# A helical minibinder against an insect MD-2-related lipid-recognition protein

The surface covered by the binder was largely nonpolar, with basic side chains set among leucines, valines, isoleucines and a tryptophan. It belonged to an MD-2-related lipid-recognition domain-containing protein from Phasmatodea, the stick and leaf insects, and the sequence used may represent a single domain. The binder, 73 residues long, met it with two helices. Every structure and every effect on binding described here came from computational prediction, and none was measured.

Target sequence: MAVKSNANIKEGSELSAEVELVRKVIIDELKFNNCSPSPLEDLVQFNDVAVCTTDDGDLLISGSVRNEITLTTPIKASVSMKRKVLGLWVPVPCIKDFGSCDFDDLCTYAMPPEGRCVPLLEEHDIPCHCPIERGNFTLPAGQFRVPGTRWAGILAGNYKGTIKFSHLDQQLACYTATFTLD

Starting binder sequence: DVDVHPLIDEREGKVNKAYALQEELDEVKKEQGPDSPEAKRLDRAVDEAPLEHDAFMAKARKELAEERARKAQ

On the target, Val85, Leu86, Leu88 and Val90 formed a hydrophobic patch across strand and loop positions, with Arg83 beside it. The site continued over the helical residues Leu21 and Ile154 and the loop residues Ile95, Lys96, Arg150 and Trp151. Each round tested one substitution in the parent, meaning the best design up to that point.

## Round 1: tyrosine 19 to phenylalanine

Changing tyrosine 19 to phenylalanine, in the binder's first helix, left predicted binding about the same. The tyrosine had rested against the target's Ile95. Phenylalanine kept that contact and also reached Trp151, while the binder's Ala60 lost contact with the target's Leu86. The hydroxyl appeared to be dispensable, but removing it brought no advantage, and the parent was retained.

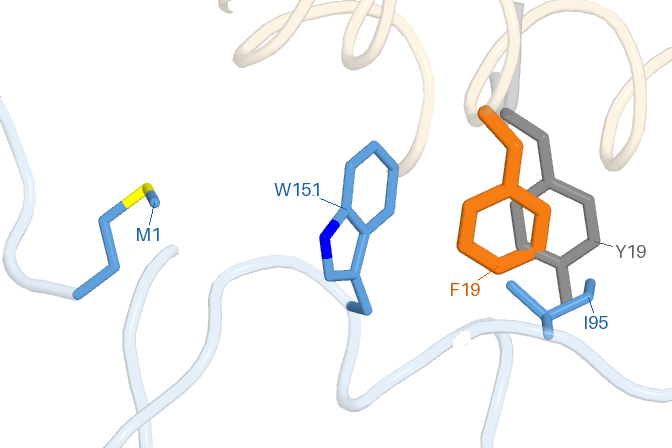
Tyrosine 19 to phenylalanine, with the old side chain in gray, the new one in orange and the target's Met1, Ile95 and Trp151 in blue. Throughout, dashed lines are the polar contacts of just the one model drawn; the text follows the consensus of the predictions, so the two can differ.

## Round 2: histidine 5 to phenylalanine

With histidine 5 changed to phenylalanine, near the start of the first helix, the design was predicted to bind far worse. Histidine had only grazed the target's Leu88. Phenylalanine packed against it, but the binder's pose shifted. The larger, nonpolar ring may have gained its local contact at the expense of the overall fit, and it was not kept.

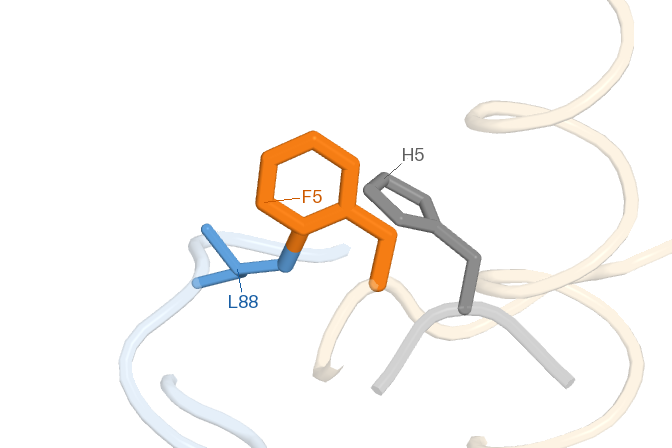
Histidine 5 to phenylalanine, beside the target's Leu88.

## Round 3: histidine 53 to methionine

Substituting methionine for histidine 53, in the second helix, was expected to hurt binding greatly. Both side chains lay against the target's Ile154, so the visible differences were elsewhere. The binder's Leu7 lost the target's Leu86, and its Val15 lost Ile154. A new contact from binder Glu12 to target Val90 did not compensate, nor did the separation of binder Arg61 from the like-charged target Arg83. The rigid histidine ring may have helped seat the helices in a way that flexible methionine could not. Histidine stayed.

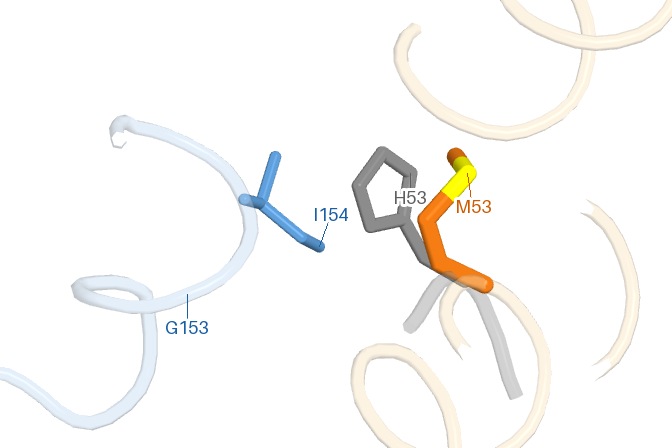
Histidine 53 to methionine, with the target's Gly153 and Ile154.

## Round 4: isoleucine 8 to alanine

The change of isoleucine 8 to alanine, in the first helix, gave much worse predicted binding. Isoleucine had spanned the target's Val85, Leu88 and Val90, whereas alanine merely brushed Val85 and Leu86. The neighboring binder residue Leu7 also lost its contact with Leu86, and Arg61 again moved away from the target's Arg83. A methyl group was probably too small to cover this hydrophobic patch, and the substitution was discarded.

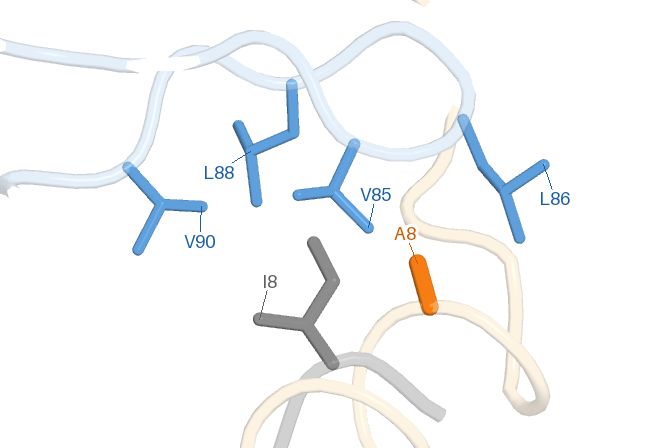
Isoleucine 8 to alanine, with the target's Val85, Leu86, Leu88 and Val90.

## Round 5: aspartate 54 to glutamate

A design with aspartate 54 changed to glutamate, in the second helix, was predicted to bind worse. Aspartate had lightly touched the target's Gly153 and Ile154, and glutamate kept only the slight contact with Gly153. Elsewhere, binder Glu12 reached target Val90, and binder Arg61 left target Arg83. These small changes did not clearly explain the result. The shorter acid remained.

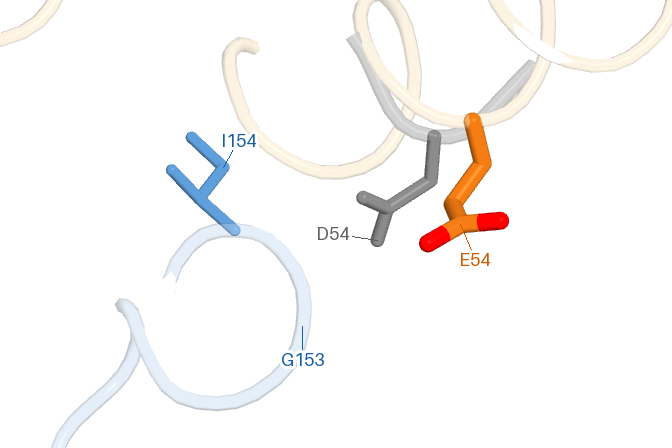
Aspartate 54 to glutamate, near the target's Gly153 and Ile154.

## Round 6: isoleucine 8 to leucine

Exchanging isoleucine 8 for leucine was expected to hurt binding, though less than alanine had. Leucine preserved the contacts with the target's Val85, Leu88 and Val90 and added Leu86, so lost contacts could not account for the decline. The two isomers differ in where they branch. Together with the alanine result, this suggested that the patch needed both hydrophobic bulk and a particular shape. Isoleucine was retained.

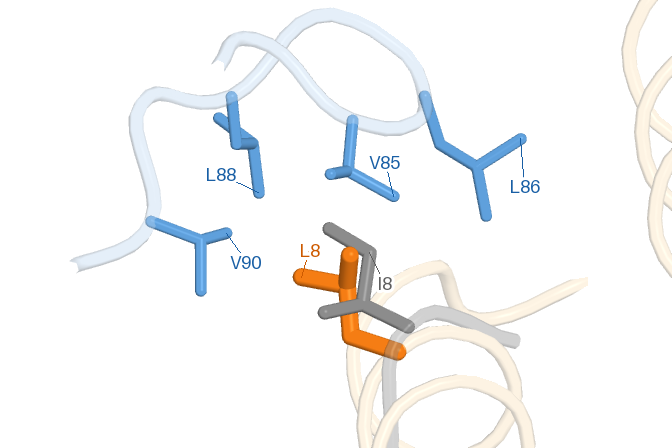
Isoleucine 8 to leucine, against the target's Val85, Leu86, Leu88 and Val90.

## Round 7: proline 50 to glutamate

After proline 50 was changed to glutamate, in the second helix, the design was predicted to bind far worse. Proline had packed against the target's Arg150 and Ile154. The variant could not be placed on the target with confidence, so its contacts could not be read. Although a nearby arginine might seem to invite an acid, a carboxylate is costly to bury beside a nonpolar residue such as Ile154, which may have been the difficulty. The parent stood.

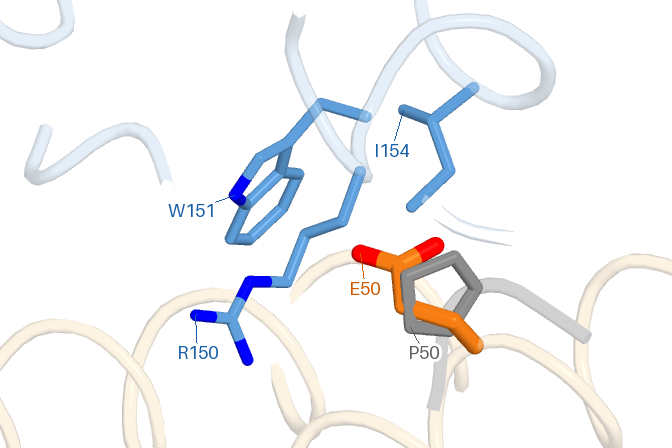
Proline 50 to glutamate, with the variant laid onto the parent's pose beside the target's Arg150, Trp151 and Ile154.

## Round 8: aspartate 47 to asparagine

Replacing aspartate 47 with asparagine, in the second helix, was expected to help binding. Aspartate had packed against the target's Arg150 and formed a salt bridge with it. Asparagine kept the packing and made a hydrogen bond instead. Elsewhere, the binder's Arg11 came to lie against the target's Arg83 as Arg61 moved away from it, and the binder's Ala60 and Leu64 lost contact with the target's Leu86.

Arg150 already had an acidic partner in the binder's Asp43. A neutral amide at position 47 may therefore have satisfied the arginine while costing less to remove from water. This variant became the parent.

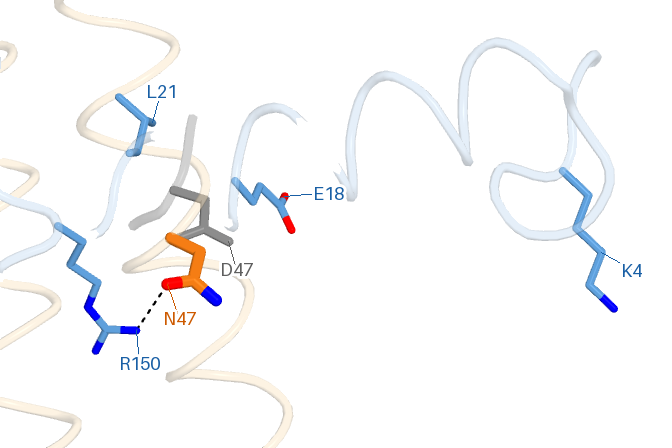
Aspartate 47 to asparagine, with the target's Lys4, Glu18, Leu21 and Arg150.

## Round 9: valine 4 to threonine

Changing valine 4 to threonine, at the start of the first helix, worsened predicted binding. Valine had packed against the target's Leu86 and Leu88, while threonine made only glancing contact with Leu88. The binder's His5, Leu7 and Pro50 also lost their contacts with the target's Leu88, Leu86 and Ile154, respectively. Gains from binder Val2 to target Pro91, and from binder Ala60 and Leu64 to Leu86, did not make up the difference. Threonine resembles valine in shape, so its polar hydroxyl was the likely mismatch with the leucines. Valine was kept.

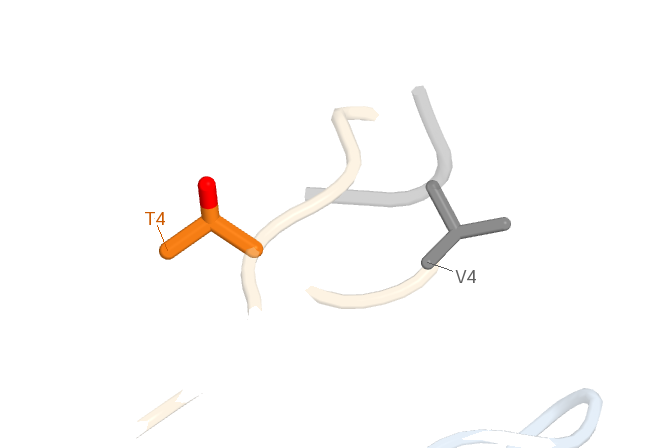
Valine 4 to threonine, with the old binder laid onto the new pose and no target residue near enough to be drawn.

## Round 10: glutamine 22 to asparagine

Shortening glutamine 22 to asparagine, in the first helix, was expected neither to help nor to hurt. Both amides lay against the target's Trp151. That contact evidently tolerated the loss of a methylene group, and the parent was unchanged.

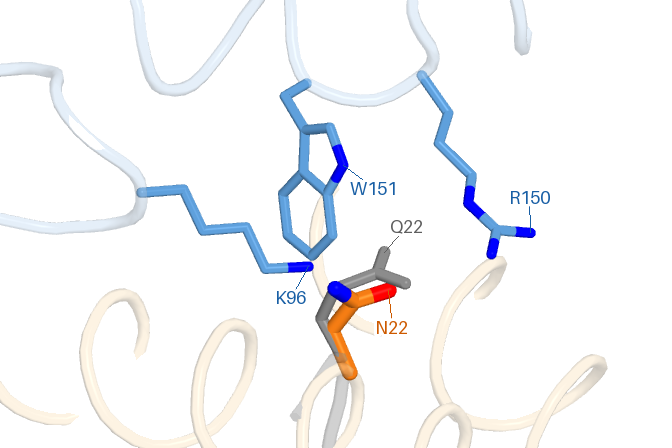
Glutamine 22 to asparagine, near the target's Lys96, Arg150 and Trp151.

## Round 11: tyrosine 19 to phenylalanine

Tyrosine 19 to phenylalanine, now tested in the parent carrying Asn47, was again predicted to bind about equally well. Here the tyrosine already touched both Ile95 and Trp151 of the target, and phenylalanine did the same. The shared aromatic ring seemed to provide the packing, and tyrosine stayed in place.

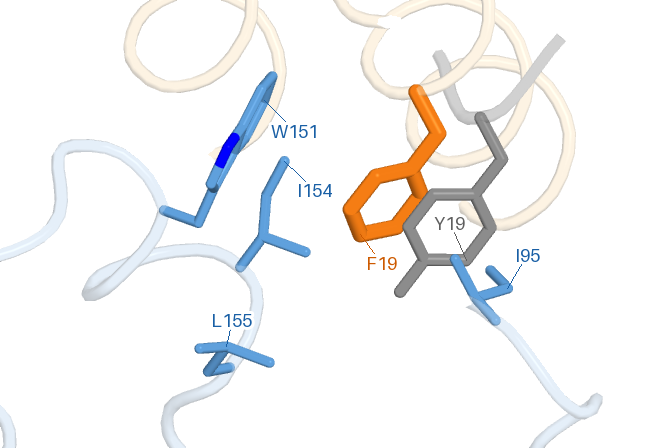
Tyrosine 19 to phenylalanine, with the target's Ile95, Trp151, Ile154 and Leu155.

## Round 12: proline 50 to isoleucine

With proline 50 changed to isoleucine, the design was predicted to bind better. In this parent, proline had reached only the target's Ile154. Isoleucine packed against Leu21, Arg150, Trp151 and Ile154. Arg150 also gained a hydrogen bond from the binder's Gln22 and a backbone hydrogen bond with its Asp43. The binder's Ala60 returned to the target's Leu86, while Arg11 ceased to pack against Arg83.

The position appeared to face a mostly nonpolar hollow that proline filled only partly and that glutamate had suited poorly. Removing a proline may also have made the helix more regular. The variant, carrying both Asn47 and Ile50, became the parent.

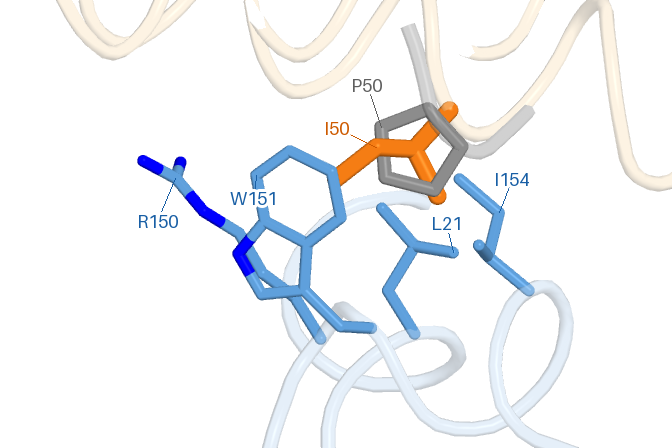
Proline 50 to isoleucine, among the target's Leu21, Arg150, Trp151 and Ile154.

## Round 13: aspartate 43 to glutamate

Lengthening aspartate 43 to glutamate, in the second helix, made no appreciable difference to predicted binding. Aspartate had engaged the target's Arg150 through a salt bridge and a backbone hydrogen bond, and glutamate kept only the salt bridge. Either acid seemed able to supply the charge pairing. The substitution was not carried forward.

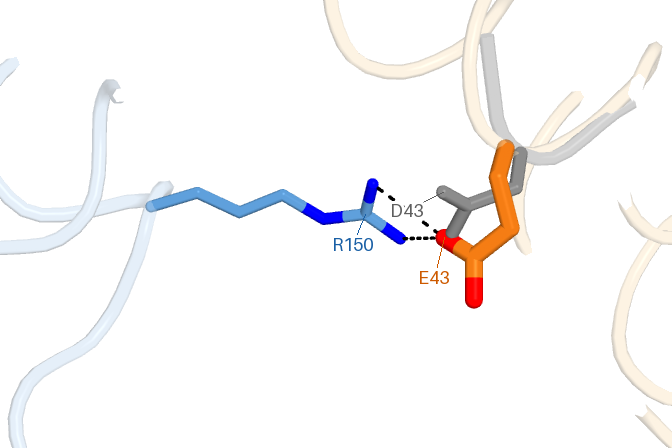
Aspartate 43 to glutamate, next to the target's Arg150.

## Round 14: arginine 11 to leucine

A design with arginine 11 changed to leucine, in the first helix, was predicted to bind about as well as the parent. Arginine had packed against the target's Val85 and hydrogen-bonded to the backbone of Ile154, but it also sat close to the positively charged Arg83. Leucine gave up all of these and touched the target's Leu86, with which the binder's Met57 lost contact. Relief of the charge repulsion may have roughly balanced the lost interactions. Arginine was retained.

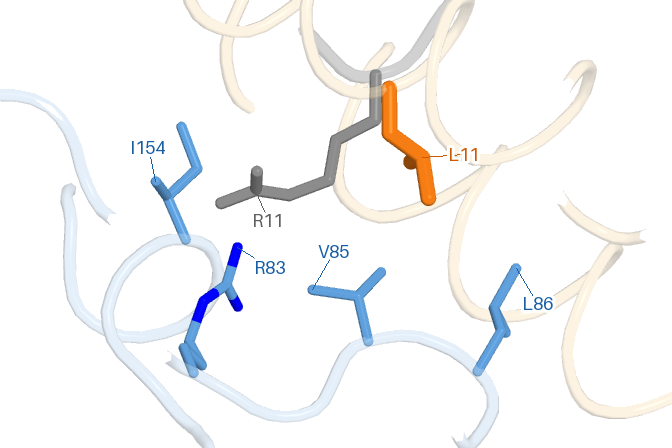
Arginine 11 to leucine, with the target's Arg83, Val85, Leu86 and Ile154.

## Round 15: glutamine 22 to glutamate

The change of glutamine 22 to glutamate was expected to leave binding essentially unaltered. Glutamine had hydrogen-bonded to the target's Arg150 and packed against Trp151. Glutamate kept the packing and formed salt bridges with both Lys96 and Arg150. Those residues were already paired with the binder's Asp26 and Asp43, so a further charge may have gained little beyond the cost of shedding its water. The parent was kept.

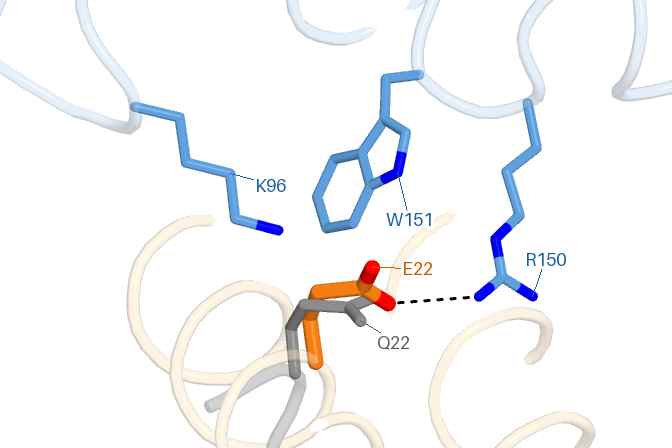
Glutamine 22 to glutamate, with the target's Lys96, Arg150 and Trp151.

## The resulting design

The best design was the one from round 12, which differed from the start by aspartate 47 to asparagine and proline 50 to isoleucine. It was predicted to bind far better than the starting design, and its interface was modelled with confidence.

Final binder sequence: DVDVHPLIDEREGKVNKAYALQEELDEVKKEQGPDSPEAKRLDRAVNEAILEHDAFMAKARKELAEERARKAQ

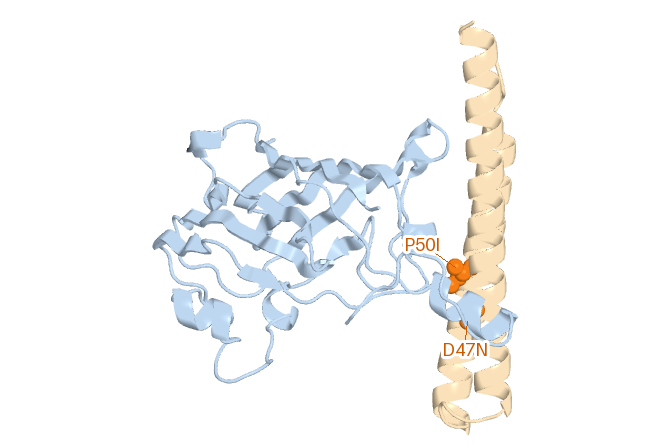
The final complex, with the target in pale blue, the binder in pale orange and the side chains that differ from the start as orange spheres.

## What the predictions favored at this surface

The predictions favored well-fitted nonpolar side chains in two regions. On the target's patch from Val85 to Val90, they preferred valine to threonine at binder position 4, and isoleucine to both alanine and leucine at position 8. In the hollow lined by the target's Leu21, Arg150, Trp151 and Ile154, they favored isoleucine at position 50, where glutamate was strongly disfavored.

Around the target's Arg150, the preferred arrangement was a neutral amide at binder position 47, with an acid of either length at position 43. More salt bridges did not mean better predicted binding. Position 19 accepted either aromatic ring tested, position 22 either amide or glutamate, and position 11 arginine or leucine.

The predictions also argued against phenylalanine for the binder's His5, methionine for His53 and glutamate for Asp54. At this surface, an added or preserved local contact was not enough, and the favored side chains appeared to be those that matched the site in shape and polarity while leaving both helices well seated.